# Side-chain substitutions in a nanobody against a Flavobacterium GLPGLI family protein

The surface covered by the nanobody, on a GLPGLI family protein from Flavobacterium, consisted of β-strands bearing aromatic and aliphatic side chains, together with an adjoining acidic loop. All structures and binding changes described here were computed, and none was measured.

Target sequence: MINKSVLLFLFLSLTTFSQNNFDFVKINYKSFLLDEREEYGCFLYEETTLVTSNLKSFYYEKARDTIIQTMSMGEMDNTSATYNFTYFKDFEKKQVYLNRDYGLKKIIIDSTNNIKWEITKNRKKVMGYSCQEAKGVFRGRNYKAYFLKDIPISNGPFKFDGLPGIILKVQSDDGSVNIEAYEIEYNKDVKFNFSNPFEGKDTATWYEFKEFYKRRLEKVKNYNPEDGMSFSIPIGYIEKFVDE

Starting nanobody: QVQLVESGGGSVQAGGSLRLSCAASGNVSKLLLMGWFRQGPGKEREGVASIVKEIDYTYYTDSVKGRFTISQDNAKNTIYLQMNSLKPEDTAMYFCAGATVPRGLFLPADFFDYWGRGTQVTVSS

Co-folded model of the target and the binder:
């Protein structure tokens, strides 16, 4: 039987142990992405990593973790990281840089804090942490995000950010996007190089990318020279690039 | 290695119900997708239903929608196929299948790495 004094002390100890004293965090996510637009539907599983401070972050495929760790120790230049996978956020500039260009052959620049969230009273456990729910709309989908105030970094996987805590789970209402954290690493007094790996590269704005994608999509839809076979172009499994 | 063992097959009259089970053992944490396939006499194997285990997402072939339900019990590493309103054309050997590849389609057999030996379902008129 735990008396009230012991319970209060235990509660305060857990609160102070909430890991508020860190320089950056590294979070591994599992992503299940679905697309039912094609015959038989499509299934994609990815594991990804977020390395984030309050000011800057990388988000990348976990298989490329060795390259990012080498860059964080200052042992490898940024060129190697740019060709393999990375989303880079600079919250001071309010920019997201990404090297997945869908054929544009430029680094695409998008915006951080691009989602208007409604924080609800609902809570959900993720990795045993009690997370707060928020609802938002982002580029063609309605989302629920679950964030942990105990890690007060306004960031999350992919382009999801702007909540008063780290986002540990994102789920689209249509079931197509499912991202959930399964591992968190707290880092203090550890050097990490948050330099922009895309510095000096050819860039395009998000608007320029969308215009490029629309033109390419129109050309593919109209091209049918021999047997009615359609070309397909890569799609964004998470965000939709065109309306409708 | 993953091993899949089906059970629950048998004979039933048209309109009846059966529930198939598939127990997975071995390196089961690597299974991303599980499903049910069937093969009638002289026919090619066809996908019936599949489930994305982590998120409990289900996908069905058109001919069984509304009649069949795939489900799972994570504690037992088992998936089920509840088959209701059975028709003679549902008569087939039913196979459990599993996939560890990170990309695929829900029903084509090519995307499944592991297979059970099958269980016979016979639906009489």

Residues were numbered sequentially along each chain, without an antibody numbering scheme. In the starting model, CDR3 ran along the target from Tyr40 to Tyr45, while CDR1 and CDR2 covered the neighbouring face around target Phe32 and Phe43. Every mutation was in the nanobody, and each mutant was compared with its parent, the best design at that point.

## CDR3 and CDR2 along the target strands

The predicted affinity class for Phe106Val, in CDR3, was severely compromised. Phe106 had lain against target Gly41, Cys42 and Phe43, with a backbone hydrogen bond to Tyr40. The mutant could not be placed reliably, possibly because a short, β-branched valine covered too little of that surface.

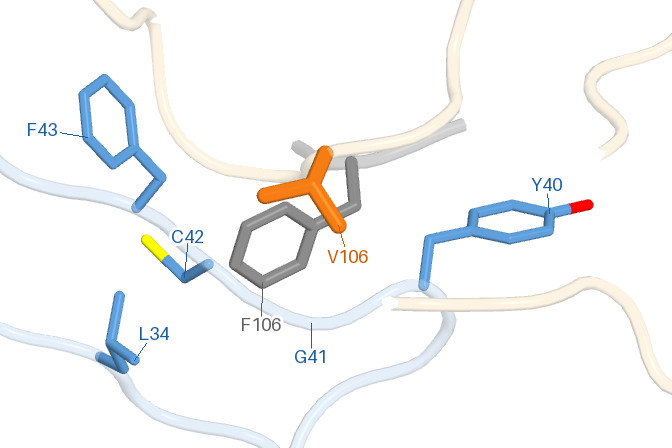
Phe106Val, overlaid on the parent's pose near target Tyr40, Gly41, Cys42 and Phe43, with the old side chain gray, the new one orange and target residues blue. The close-ups each come from a single predicted structure, whose polar contacts are dashed; only those that persist from model to model count as bonds in the text.

The CDR2 pair Glu54Asp/Tyr59Trp appeared to impair predicted binding greatly. Glu54 had rested on target Phe32, and Tyr59 on target Tyr40. No dependable pose emerged, and the effects of the shorter acid and the larger ring could not be separated.

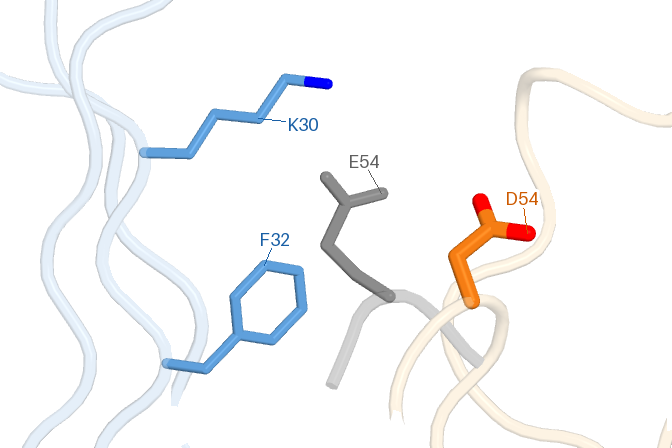
Glu54Asp, overlaid on the parent's pose beside target Lys30 and Phe32.

The computed outcome of Arg103Pro for engagement of the target was a large loss. Arg103 of CDR3 had contacted target Leu44, whereas the mutant's position was uncertain. Proline removes a long side chain and restricts the backbone, which may have disturbed the strand pairing on either side.

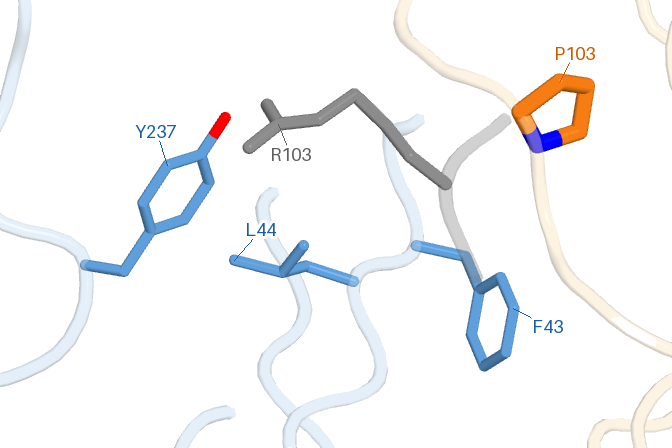
Arg103Pro, overlaid on the parent's pose near target Phe43, Leu44 and Tyr237.

## The acidic loop and its flank

Adding Tyr59His to CDR2 was expected to make binding tighter. Where tyrosine had simply leaned on target Tyr40, histidine formed hydrogen bonds to target Glu36 and the Tyr40 backbone. The compact, polar imidazole seemed well matched to this loop's acceptors, and the mutant became the parent.

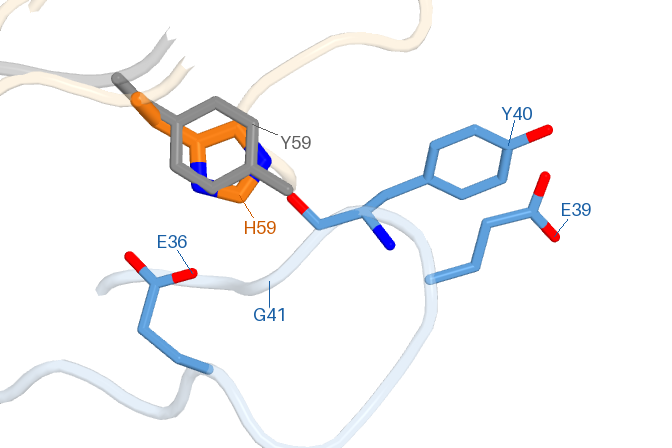
Tyr59His with target Glu36, Glu39, Tyr40 and Gly41.

Grafting Leu105Lys onto that parent improved its modelled grip on the target. Leu105 of CDR3 had touched target Tyr40 and Cys42. Lysine kept these contacts, reached Gly41 and formed a salt bridge with target Glu38. Its hydrocarbon stem probably stood in for leucine while its charge complemented the loop. The mutation was carried forward.

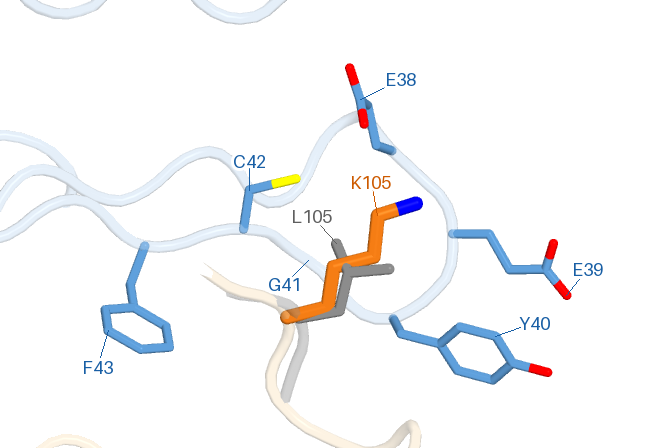
Leu105Lys near target Glu38, Tyr40, Gly41 and Cys42, with the earlier binder overlaid on the new pose.

The predicted affinity class for Phe106Leu was compromised. Leucine retained the contacts with target Gly41 and Phe43 and added a backbone hydrogen bond to Gly41, but no longer reached Cys42. Binder His59 gained a hydrogen bond to the target Glu39 backbone. However, binder Lys105 lost its salt bridge and its Gly41 contact, and binder Asp62 approached the like-charged Glu39. These costs may have outweighed the gains, and the parent was kept.

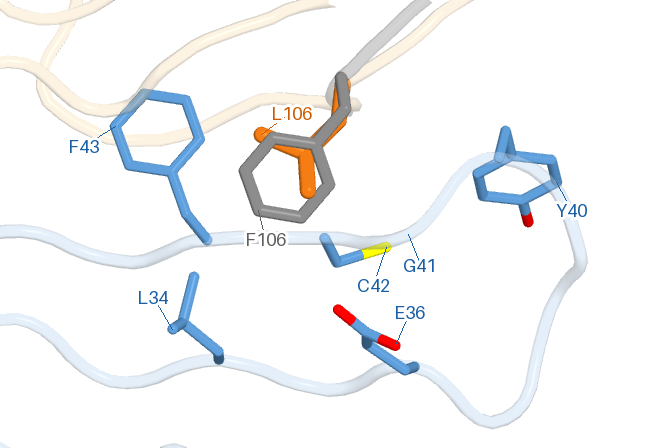
Phe106Leu with target Tyr40, Gly41, Cys42 and Phe43.

## The CDR3 pairing segment

Pro102Gly appeared to impair binding in the model and was not retained. Both residues made the same backbone hydrogen bond with target Tyr45, so the contacts did not explain the loss. Greater loop flexibility with glycine was one possible cause.

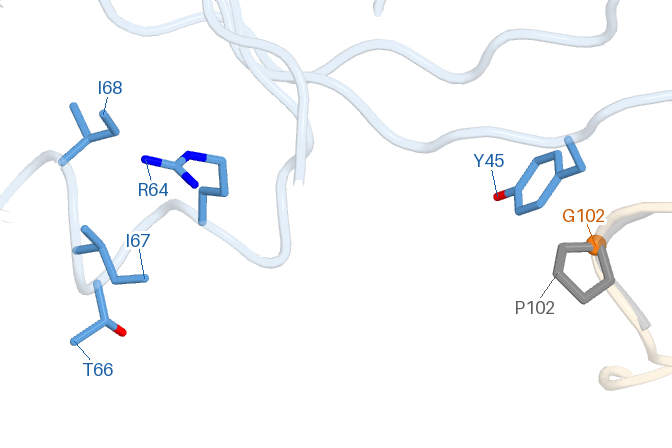
Pro102Gly near target Tyr45, Thr66 and Ile67.

The predicted outcome of Gly104Met was a large loss of engagement. Gly104 had paired with the backbone of target Phe43, and the mutant gave no trustworthy pose. Such a close approach of the chains probably left little room for a side chain.

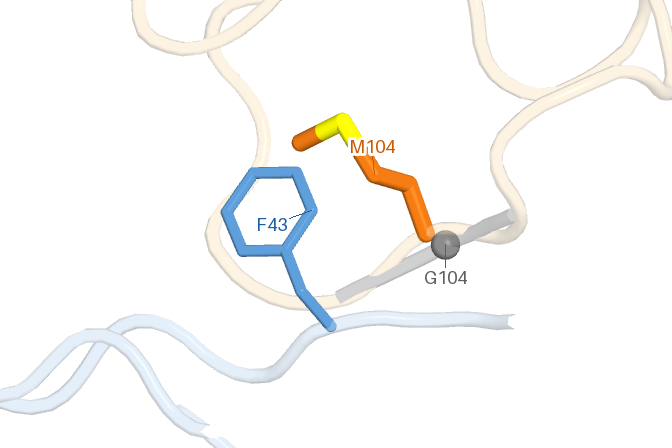
Gly104Met beside target Phe43.

Adding Leu107Met was expected to make binding weaker. Methionine lay against target Tyr40 just as leucine had, leaving no evident explanation in the contacts. The more compact leucine, which was kept, may have fitted the ring better.

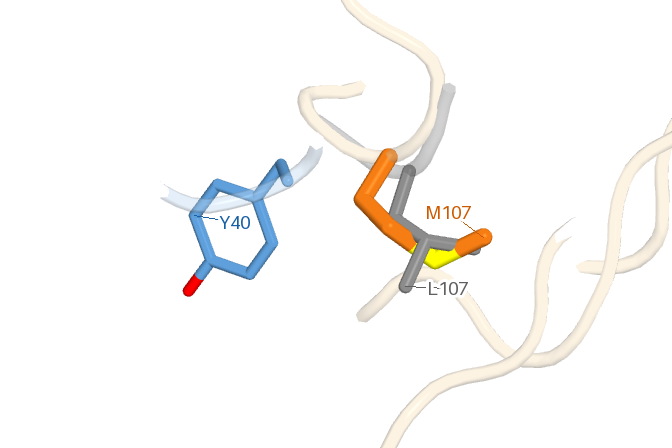
Leu107Met beside target Tyr40.

Grafting Phe106Tyr onto the parent greatly loosened its modelled grip. Phenylalanine had covered target Gly41, Cys42 and Phe43, but tyrosine yielded no reliable complex. Its added hydroxyl may have lacked space or a hydrogen-bonding partner there.

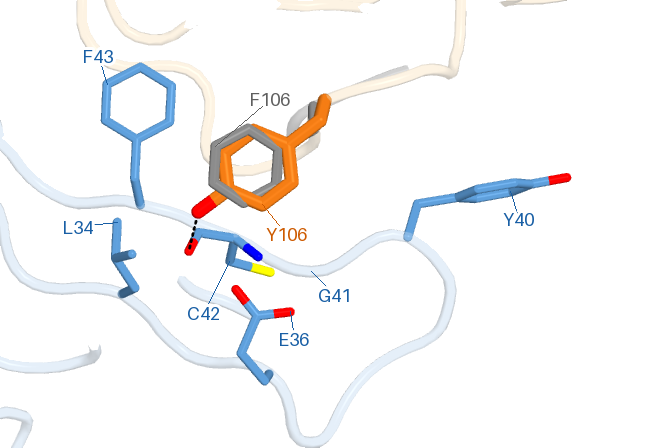
Phe106Tyr near target Leu34, Glu36, Gly41, Cys42 and Phe43.

## The aromatic face and the adjoining CDR3

The predicted affinity class for Val52Ala, in CDR2, was essentially unaltered. Alanine still touched target Phe32, although binder Leu32 and Glu54 lost contact with that ring and binder His59 lost its hydrogen bond to target Glu36. The smaller side chain seemed tolerated but offered no advantage, so valine stayed.

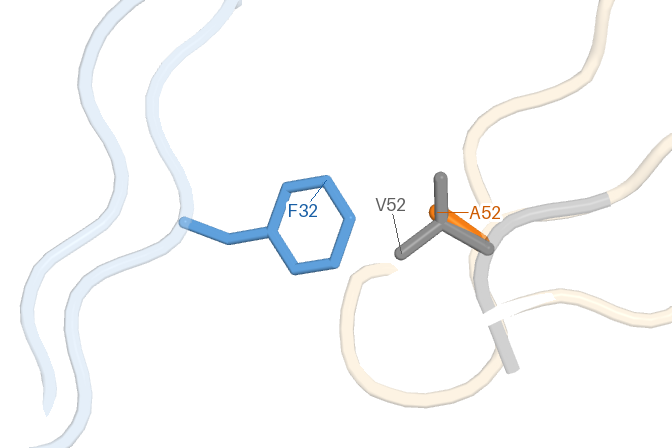
Val52Ala beside target Phe32.

Leu33Val/Phe106Leu appeared to improve predicted binding. Val33 of CDR1 contacted target Phe43, as Leu33 had. Leu106 again gave up Cys42 and added the Gly41 backbone bond, while binder Lys105 again lost its salt bridge and Gly41 contact. Binder Leu32 shifted from target Phe32 to Phe43, binder Val52 also reached Phe43, and binder Tyr57 met target Gly175.

Because Phe106Leu alone had been unfavorable in the same parent, Leu33Val made the difference in this background, perhaps by letting its neighbours settle around Phe43. It was never tested alone. Both mutations were carried forward.

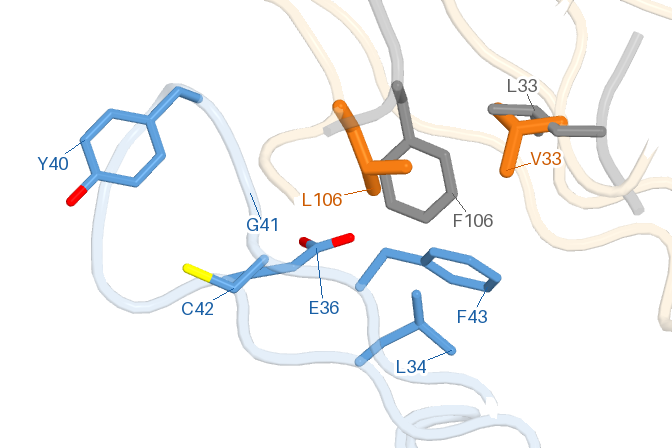
Leu33Val/Phe106Leu with target Tyr40, Gly41, Cys42 and Phe43.

The computed outcome of Leu107Tyr was a large loss of engagement. In the new parent, Leu107 had lain against target Glu39 and Tyr40 and hydrogen-bonded to Tyr40 through the backbone. The mutant had no well-defined pose, suggesting that the ring fitted this site poorly.

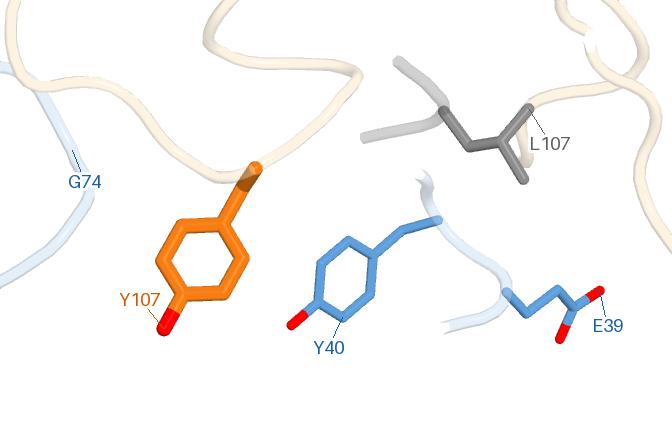
Leu107Tyr, overlaid on the parent's pose near target Glu39, Tyr40 and Gly74.

Adding Pro102Gly/Gly104Met was expected to make binding much weaker. The original residues had paired with the backbones of target Tyr45 and Phe43, and Pro102 had also rested against Tyr45. No credible pose remained. Each mutation had already been unfavorable alone, and freeing the backbone at position 102 evidently did not accommodate methionine.

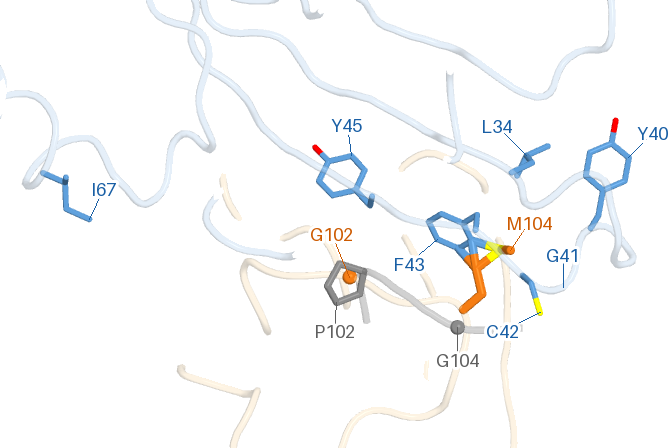
Pro102Gly/Gly104Met near target Cys42, Phe43 and Tyr45.

Grafting Gly104Met/Phe112Tyr onto the parent greatly loosened its predicted grip. Met104 touched target Leu34 and Phe43 but lacked glycine's backbone hydrogen bond. Neither residue at CDR3 position 112 contacted the target consistently. Binder Val52, His59 and Arg103 lost packing against target Phe32, Glu36 and Met73, respectively. Methionine was the likelier cause, given its earlier results, although Phe112Tyr was not isolated.

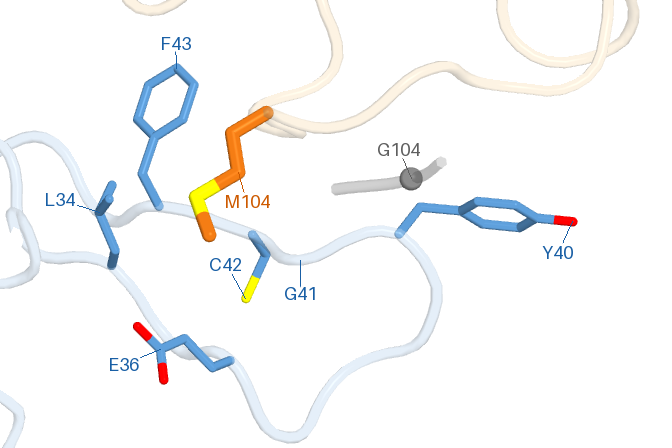
Gly104Met near target Leu34 and Phe43, with the earlier binder overlaid on the new pose.

The predicted affinity class for Leu32Asn, in CDR1, was severely compromised. Leucine had bridged target Phe43 and Tyr45, whereas asparagine made no persistent contact. Binder Val52, Pro102 and Arg103 also lost packing against target Phe43, Tyr45 and Met73, respectively. A polar amide was probably a poor partner for these aromatic rings.

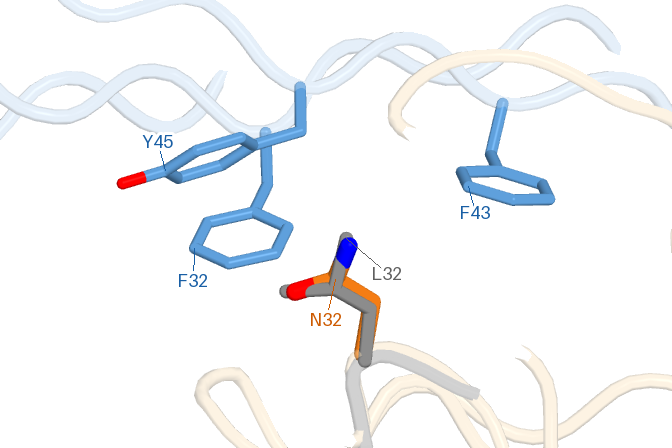
Leu32Asn near target Phe32, Phe43 and Tyr45.

## The resulting interface

The best design was Leu33Val/Tyr59His/Leu105Lys/Phe106Leu, which had a confidently modelled interface and was predicted to bind far better than the starting nanobody.

Final nanobody: QVQLVESGGGSVQAGGSLRLSCAASGNVSKLLVMGWFRQGPGKEREGVASIVKEIDYTHYTDSVKGRFTISQDNAKNTIYLQMNSLKPEDTAMYFCAGATVPRGKLLPADFFDYWGRGTQVTVSS

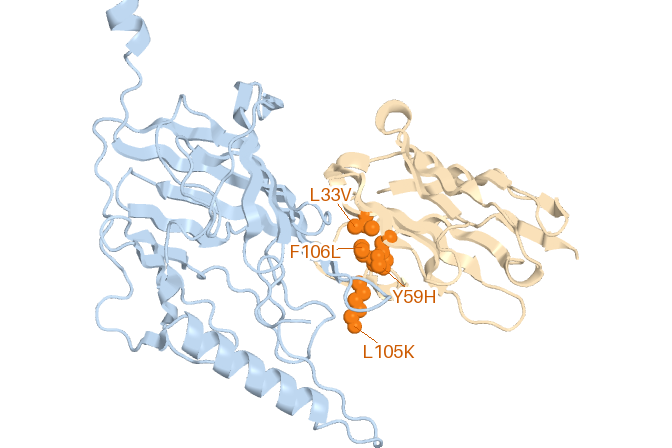
The whole final complex, with the target pale blue, the binder pale orange and the side chains that differ from the start shown as orange spheres.

The predictions favored a CDR3 whose backbone paired with target Tyr40, Gly41, Phe43 and Tyr45, supported by proline at binder position 102 and glycine at 104. Around target Phe43 they favored nonpolar side chains: leucine at binder position 32, and valine at 33 together with leucine at 106. With Leu33 present, phenylalanine was preferred at 106. Position 52 tolerated valine or alanine.

At the target's acidic loop, the models favored a compact hydrogen-bonding histidine at binder position 59, leucine at 107 and lysine at 105, although the lysine's salt bridge was absent from the final complex. They disfavored methionine at 104, glycine at 102, proline in place of Arg103, valine or tyrosine at 106, methionine or tyrosine at 107, and a polar amide at 32.